# Tuning an antibody against a plant CSD domain-containing protein

Our target is a CSD domain-containing protein from Viridiplantae, possibly just one domain of it: MGENRMTGKVKWFDDQKGYGFISPDDGGDDLFVHQSSIRSEGFRSLADGEEVEYVVESSEGRPKAIEVTGPNGNPFMQDNFS

We start from this antibody Fv, its heavy chain (HC) and light chain (LC) each numbered sequentially: VH: EVQLVESGGGLVKPGGSLKLSCAASGFTFSDYDMSWVRQTPEKRLEWVAMIKNKGNKTYYPDSVKGRFTISRDNAKNTLYLQMSSLRSEDTAMYYCARNGIKFELEYWGQGTLVTVSS VL: DIQMTQSPASQSASLGESVTITCLASQTVFFLLAWYQQKPGKSPQLLIYAADNLADGVPSRFSGSGSGTKFSFKISSLQAEDFVSYYCQQSYLFPYTFGGGTKLEIK

Modelled complex:
């Protein structure tokens, strides 16, 4: 699956509703992303404009981004302090 | 102030062609995806086309795919809809609309009427 | 294609009452549902986007709720200008589709 990883930027992500969209760097369709597809050791969230890598999941509709990570395939790390 | 002004509607016979225009002002046109939406005489709303802000991708429902072409000229702040092989069911008020970041139709023009009749 | 079933098709109510309009999607649209108002002879205007966000300049008597396949739109304390038509629309899956509309009429 490493050869299928794509790059893009977060268009927007709604932390409370747990979803958003990614704009692919190659100019393809905006991709739906659900919080369950974000690879993180903490709270699953994305920041607007953040650079990401992902796999495109073809579906019977809008394409989705899954296995969403930061650059170089690294899982996101959340600050545990509040 | 965001303004969208459609033009180019009229009466056309079945099988004919029309090209609609939408002049945009009051915002940076090249930053926004744009749509055409039509409203039938029965008052049903139907989205009929969208084009990405850069113009590199277009989207259509099956009902118009292959007959309608959406395009834009970002230097002229103008959106277009080329309609061909028109049918009576294409009779509608045609609206230009600006897509918001969550794909909603934020602003609509006043519409231009297309009547397809023998 | 996602079918949007909007109900009721028409509704009578009196000034000061509250009404609720429902849209059902044939499959999940997550929160990507908008509500529009259309006055006679005018183009539609956005009221609610992303299920529950009030568009700029829209009075607070309008509200939306729901997610997935079931969405509600409520007008509290109806004003005379509210007796017009309303439409929902999903923007999750192409083609973007509208509900059939609701005409709100004064009793």
């Amino acid at each position: 699956m490493g050869e299928n990883r794509m790059t893009g930027k977060v268009k927007w992500f709604d932390d409370q509703k747990g979803y958003g969209f990614i704009s692919p760097d190659d100019g393809g369709d905006d991709l739906f992303v659900h919080q369950s597809s974000i690879r993180s050791e903490g709270f699953r969230s994305l920041a607007d404009g953040e650079e990401v890598e992902y796999v495109v999941e073809s579906s019977e509709g809008r394409p989705k981004a899954i296995e969403v990570t930061g650059p170089n395939g690294n899982p996101f790390m959340q600050d545990n302090f509040s | 102030e965001v303004q969208l002004v459609e033009s180019g509607g009229g009466l056309v016979k079945p099988g004919g062609s029309l090209k609609l225009s939408c002049a945009a002002s009051g915002f940076t046109f090249s930053d926004y995806d744009m749509s055409w939406v039509r409203q039938t005489p029965e008052k049903r709303l139907e989205w009929v086309a969208m084009i990405k802000n850069k113009g590199n991708k277009t989207y259509y429902p099956d009902s118009v795919k292959g007959r309608f072409t959406i395009s834009r000229d970002n230097a002229k702040n103008t959106l277009y809809l080329q309609m061909s092989s028109l049918r009576s069911e294409d009779t509608a008020m045609y609206y230009c609309a600006r897509n918001g970041i969550k794909f909603e139709l934020e602003y609509w023009g006043q519409g231009t009427l297309v009547t397809v009749s023998s | 294609d996602i079918q949007m079933t909007q109900s009721p098709a028409s509704q009578s109510a009196s000034l000061g009452e509250s009404v609720t309009i429902t849209c059902l999607a044939s499959q999940t649209v997550f929160f990507l549902l908008a509500w529009y108002q259309q006055k006679p002879g005018k183009s539609p205007q956005l009221l609610i986007y992303a299920a529950d966000n009030l568009a700029d300049g829209v009075p607070s008597r309008f509200s939306g709720s729901g997610s997935g396949t079931k969405f509600s739109f409520k007008i509290s304390s109806l004003q005379a200008e509210d007796f017009v038509s309303y439409y929902c629309q999903q923007s999750y899956l192409f083609p973007y589709t509208f509900g059939g509309g609701t005409k709100l009429e004064i009793k």

Every structure and every change in binding you will see is computed, not measured.

## 1. LC tyrosine 92 to arginine

We begin in CDR-L3, where LC Tyr92 rests against target Phe32 and hydrogen-bonds through its backbone to target Arg62. With arginine here, the antibody is predicted to bind far more weakly. No reliable pose emerges, but trading an aromatic contact for a positive charge near Arg62 is a plausible cause.

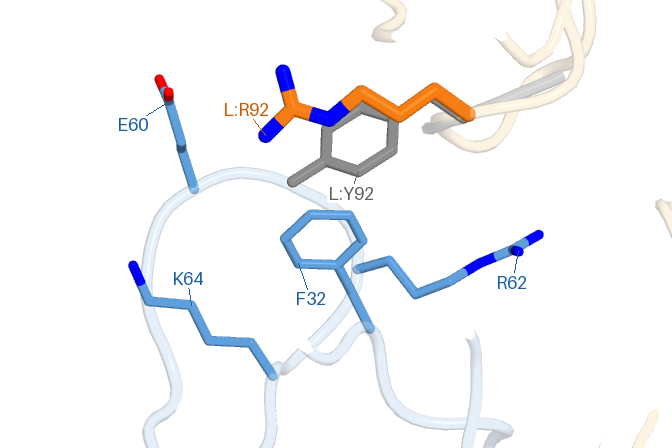
LC tyrosine 92 to arginine near target Phe32, Glu60, Arg62 and Lys64, with the old side chain gray, the new one orange and the target blue. These views use one predicted model apiece and draw its polar contacts as dashes; a bond that most other predictions lack is treated as absent in the text.

## 2. HC lysine 102 to leucine

In CDR-H3, HC Lys102 lies against target Trp12 and forms a salt bridge with target Asp14. The leucine variant comes out far behind in the prediction. Again the complex cannot be placed with confidence, so we can only suspect that lysine's charge or reach matters.

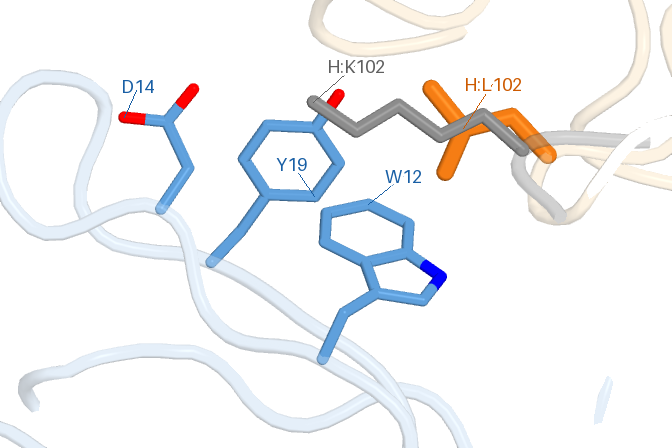
HC lysine 102 to leucine, overlaid on the earlier design's pose, with target Trp12, Asp14 and Tyr19.

## 3. LC tyrosine 92 to aspartate

Back to LC Tyr92, with its ring on target Phe32 and its backbone bond to target Arg62. Aspartate is predicted to bind more weakly. It does form a salt bridge with Arg62, but the Phe32 contact goes, as does LC Tyr96's hydrogen bond to Arg62. A complementary charge apparently cannot make up for the ring.

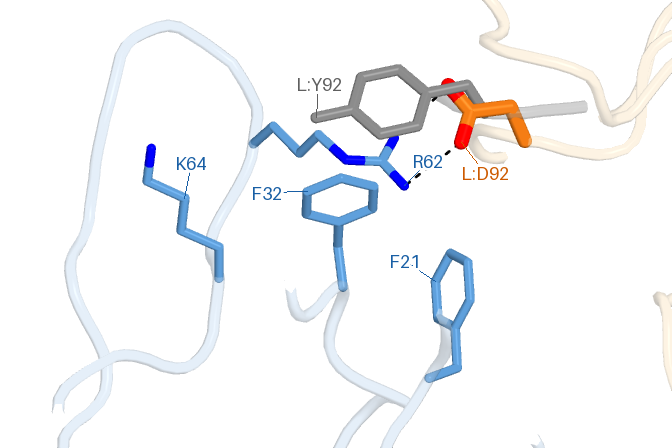
LC tyrosine 92 to aspartate, with target Phe21, Phe32, Arg62 and Lys64.

## 4. HC aspartate 33 to serine

HC Asp33, in CDR-H1, sits close to target Asp30, two negative charges side by side. The serine variant comes out behind in the prediction. Serine finds no lasting partner, while HC Lys52 gains hydrogen bonds to the backbone of target Gly27 and Gly28. These contacts leave the loss unexplained.

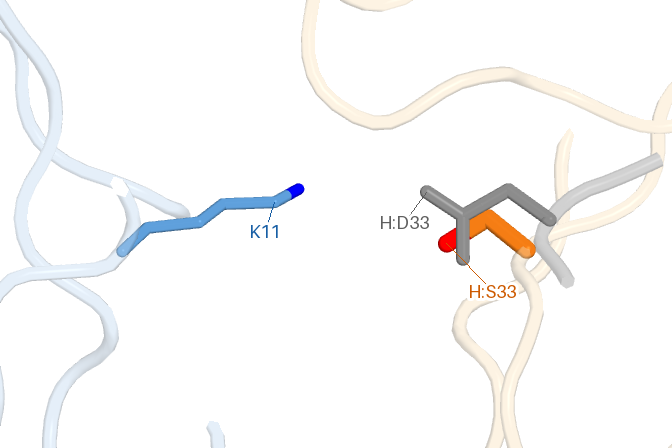
HC aspartate 33 to serine, with target Lys11.

## 5. LC leucine 32 to glutamine

Now to CDR-L1, where LC Leu32 nestles against three target aromatics, Trp12, Tyr19 and Phe21. The glutamine variant is predicted to bind more tightly, and it becomes the baseline. Glutamine still lies against Trp12 and Tyr19, and adds a hydrogen bond to Tyr19. That bond probably explains the gain: an aromatic patch can have a polar edge worth satisfying.

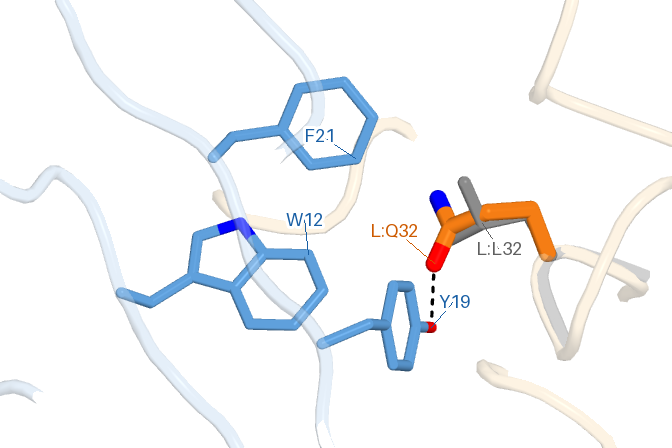
LC leucine 32 to glutamine, with target Trp12, Tyr19 and Phe21.

## 6. LC glutamine 32 to valine

Stay with LC Gln32, which touches target Trp12 and Tyr19 and hydrogen-bonds to the latter. Valine falls far behind in the prediction. It only grazes Tyr19, and LC Tyr96 loses its bond to target Arg62. Leucine and glutamine both reach across the rings, whereas valine seems too short.

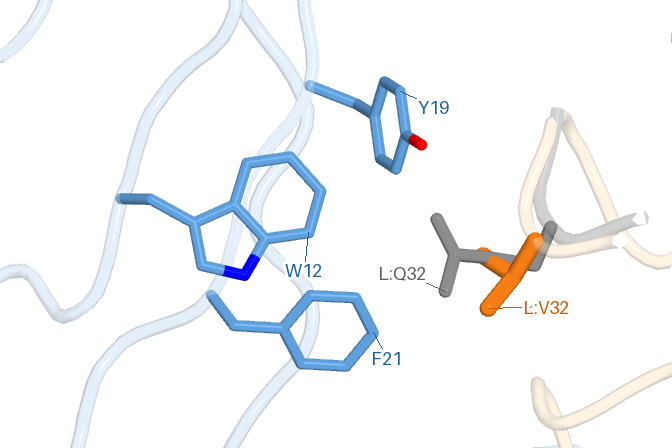
LC glutamine 32 to valine, with target Trp12, Tyr19 and Phe21.

## 7. LC phenylalanine 30 to leucine

In the same loop, LC Phe30 leans on target Phe32. Leucine comes out about level in the prediction, so the baseline stands. It touches both Phe32 and Tyr19 on the target, though LC Tyr92 loses its own Phe32 contact. A sizeable hydrophobic side chain seems sufficient here, ring or no ring.

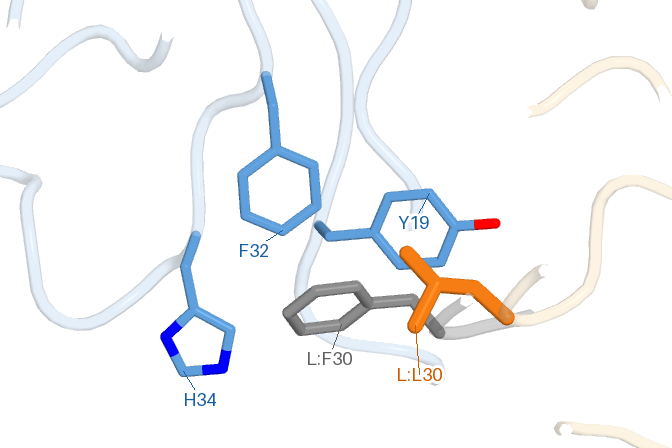
LC phenylalanine 30 to leucine, with target Tyr19, Phe32 and His34.

## 8. LC leucine 93 to serine

LC Leu93, in CDR-L3, presses against Gly61 and Arg62 in a target loop. With serine, the antibody is predicted to bind more tightly, and we carry this replacement forward alongside LC Gln32. Serine touches only Gly61, and neighbouring LC Phe94 gains a backbone-to-backbone hydrogen bond with that glycine. The smaller side chain probably lets the two loops settle together. Notice that the gain comes even though HC Lys102 loses its salt bridge to target Asp14.

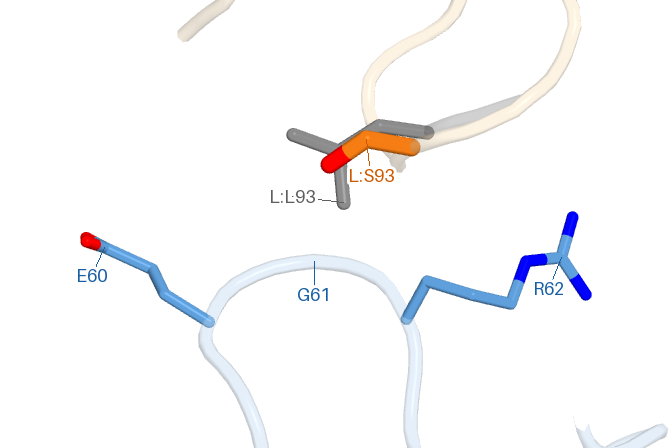
LC leucine 93 to serine, with target Glu60, Gly61 and Arg62.

## 9. LC phenylalanine 94 to glutamine

Next door is LC Phe94, with that backbone bond to target Gly61. The prediction puts glutamine behind the baseline. The bond disappears and glutamine merely brushes target Arg62; salt bridges gained from HC Asp33 to target Lys11 and HC Lys102 to target Asp14 do not compensate. Perhaps the ring helps hold the loop's backbone in position.

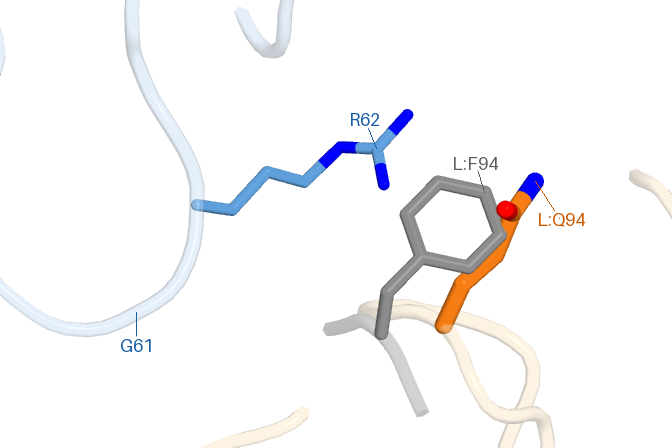
LC phenylalanine 94 to glutamine, with target Gly61 and Arg62.

## 10. LC glutamine 32 to valine, alongside LC Ser93

In the present baseline, LC Gln32 touches target Trp12, Tyr19 and Phe21, and keeps its hydrogen bond to Tyr19. Valine is once more predicted to bind much more weakly. It reaches only Tyr19, and LC Ser93 and Phe94 let go of target Gly61. Seeing this in two backgrounds strengthens the inference that the position needs length.

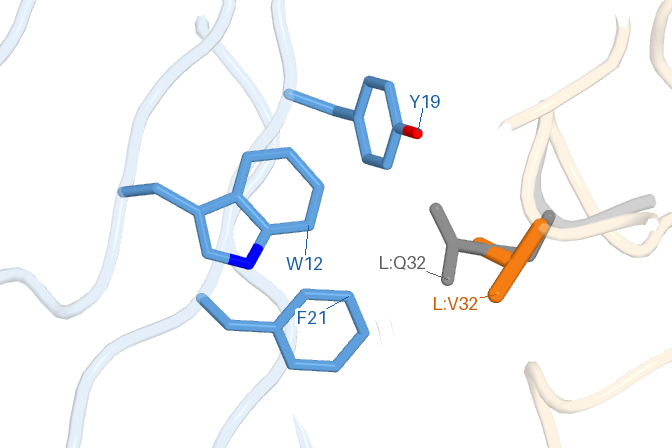
LC glutamine 32 to valine, with target Trp12, Tyr19 and Phe21.

## 11. HC tyrosine 59 to glutamine

Over in CDR-H2, HC Tyr59 both lies against target Asp29 and hydrogen-bonds to it. Predicted binding is essentially unchanged with glutamine, and we keep tyrosine. Glutamine reproduces both contacts, which suggests that a donor able to reach the aspartate matters more than a ring.

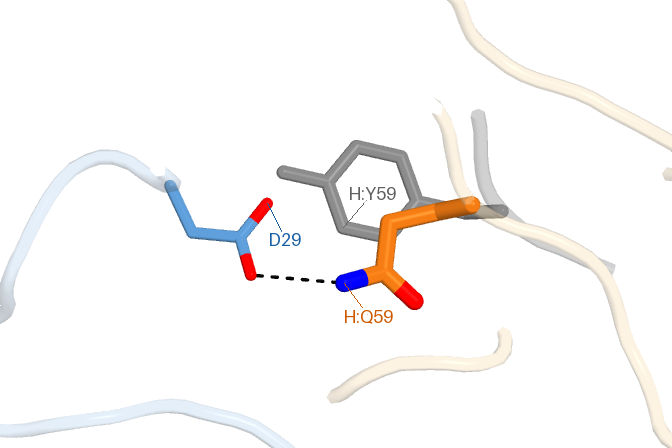
HC tyrosine 59 to glutamine, with target Asp29.

## 12. HC lysine 57 to tyrosine

HC Lys57, also in CDR-H2, forms a salt bridge with the same target Asp29. This variant is predicted to bind more weakly. Tyrosine lies against target Gly27 and Gly28 instead, and hydrogen bonds vanish from HC Asn56 to Gly27 and from LC Phe94 to target Gly61. This acidic loop appears to prefer a positive charge to added bulk.

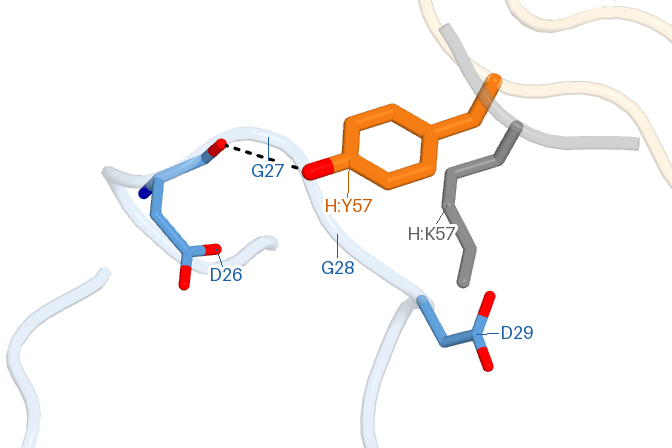
HC lysine 57 to tyrosine, with target Asp26, Gly27, Gly28 and Asp29.

## 13. HC lysine 102 to methionine

We return to HC Lys102, which in this baseline touches only target Trp12. Methionine comes out far behind in the prediction. It keeps that contact, yet LC Tyr92 and Ser93 lose their hold on target Arg62 and Gly61. The local contacts do not explain this, since there is no salt bridge to lose. Still, leucine and methionine are both uncharged, so the positive charge may matter, perhaps near Trp12's ring or Asp14.

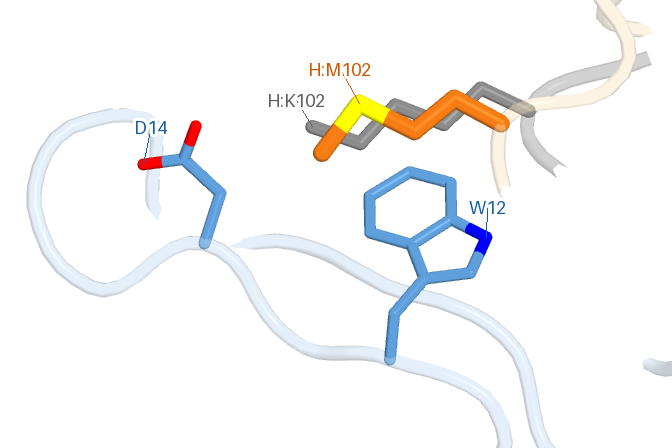
HC lysine 102 to methionine, with target Trp12 and Asp14.

## 14. HC phenylalanine 103 to isoleucine

Its neighbour, HC Phe103, spans target Lys11, Phe21 and Asp30. Isoleucine is predicted to bind far more weakly. Of those three partners it keeps only Phe21, so the broad, flat ring likely fills a space that a smaller, branched side chain cannot.

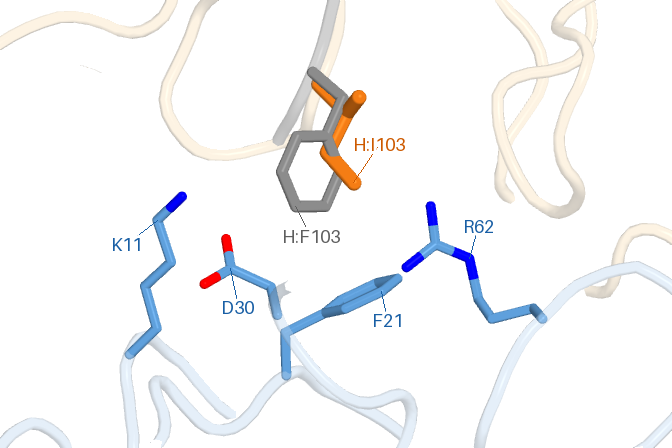
HC phenylalanine 103 to isoleucine, with target Lys11, Phe21, Asp30 and Arg62.

## 15. HC isoleucine 101 to glutamate

HC Ile101, also in CDR-H3, rests on target Lys11 and Trp12 and hydrogen-bonds to Trp12 through its backbone. Glutamate comes out roughly even in the prediction, and the baseline stays. The packing goes but the hydrogen bond survives, suggesting that the backbone does the main work here.

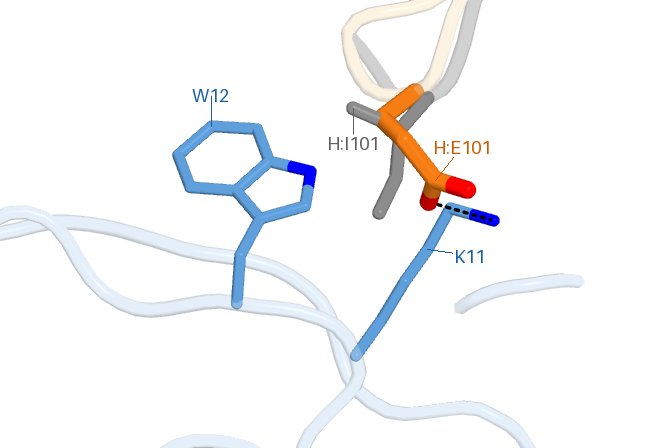
HC isoleucine 101 to glutamate, with target Lys11 and Trp12.

## What this target wants

The best design carries two replacements, LC leucine 32 to glutamine and LC leucine 93 to serine. It has a confidently modelled interface and is predicted to bind more tightly than our starting antibody: VH: EVQLVESGGGLVKPGGSLKLSCAASGFTFSDYDMSWVRQTPEKRLEWVAMIKNKGNKTYYPDSVKGRFTISRDNAKNTLYLQMSSLRSEDTAMYYCARNGIKFELEYWGQGTLVTVSS VL: DIQMTQSPASQSASLGESVTITCLASQTVFFQLAWYQQKPGKSPQLLIYAADNLADGVPSRFSGSGSGTKFSFKISSLQAEDFVSYYCQQSYSFPYTFGGGTKLEIK

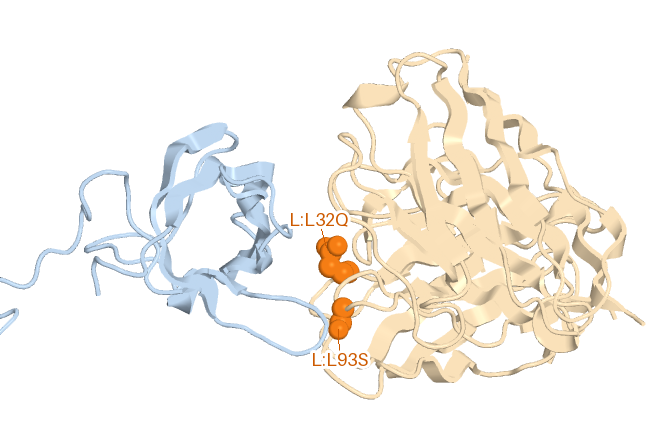
The final complex, with the target pale blue, the antibody pale orange and the side chains that differ from the start as orange spheres.

So what do the predictions favor? On the target's aromatic strands, they favor a long, hydrogen-bonding side chain at LC 32, lysine at HC 102, and rings at HC 103 and LC 92. At the target's Gly61 and Arg62 loop, they favor a small residue at LC 93 with phenylalanine at LC 94. Around target Asp29 and Asp30, they favor keeping HC Lys57 and, despite its charge, HC Asp33. There is latitude at LC 30 for leucine, at HC 59 for glutamine and at HC 101 for glutamate.

The predictions argue against shortening LC 32 or HC 103, making HC 102 hydrophobic, or putting either charge at LC 92.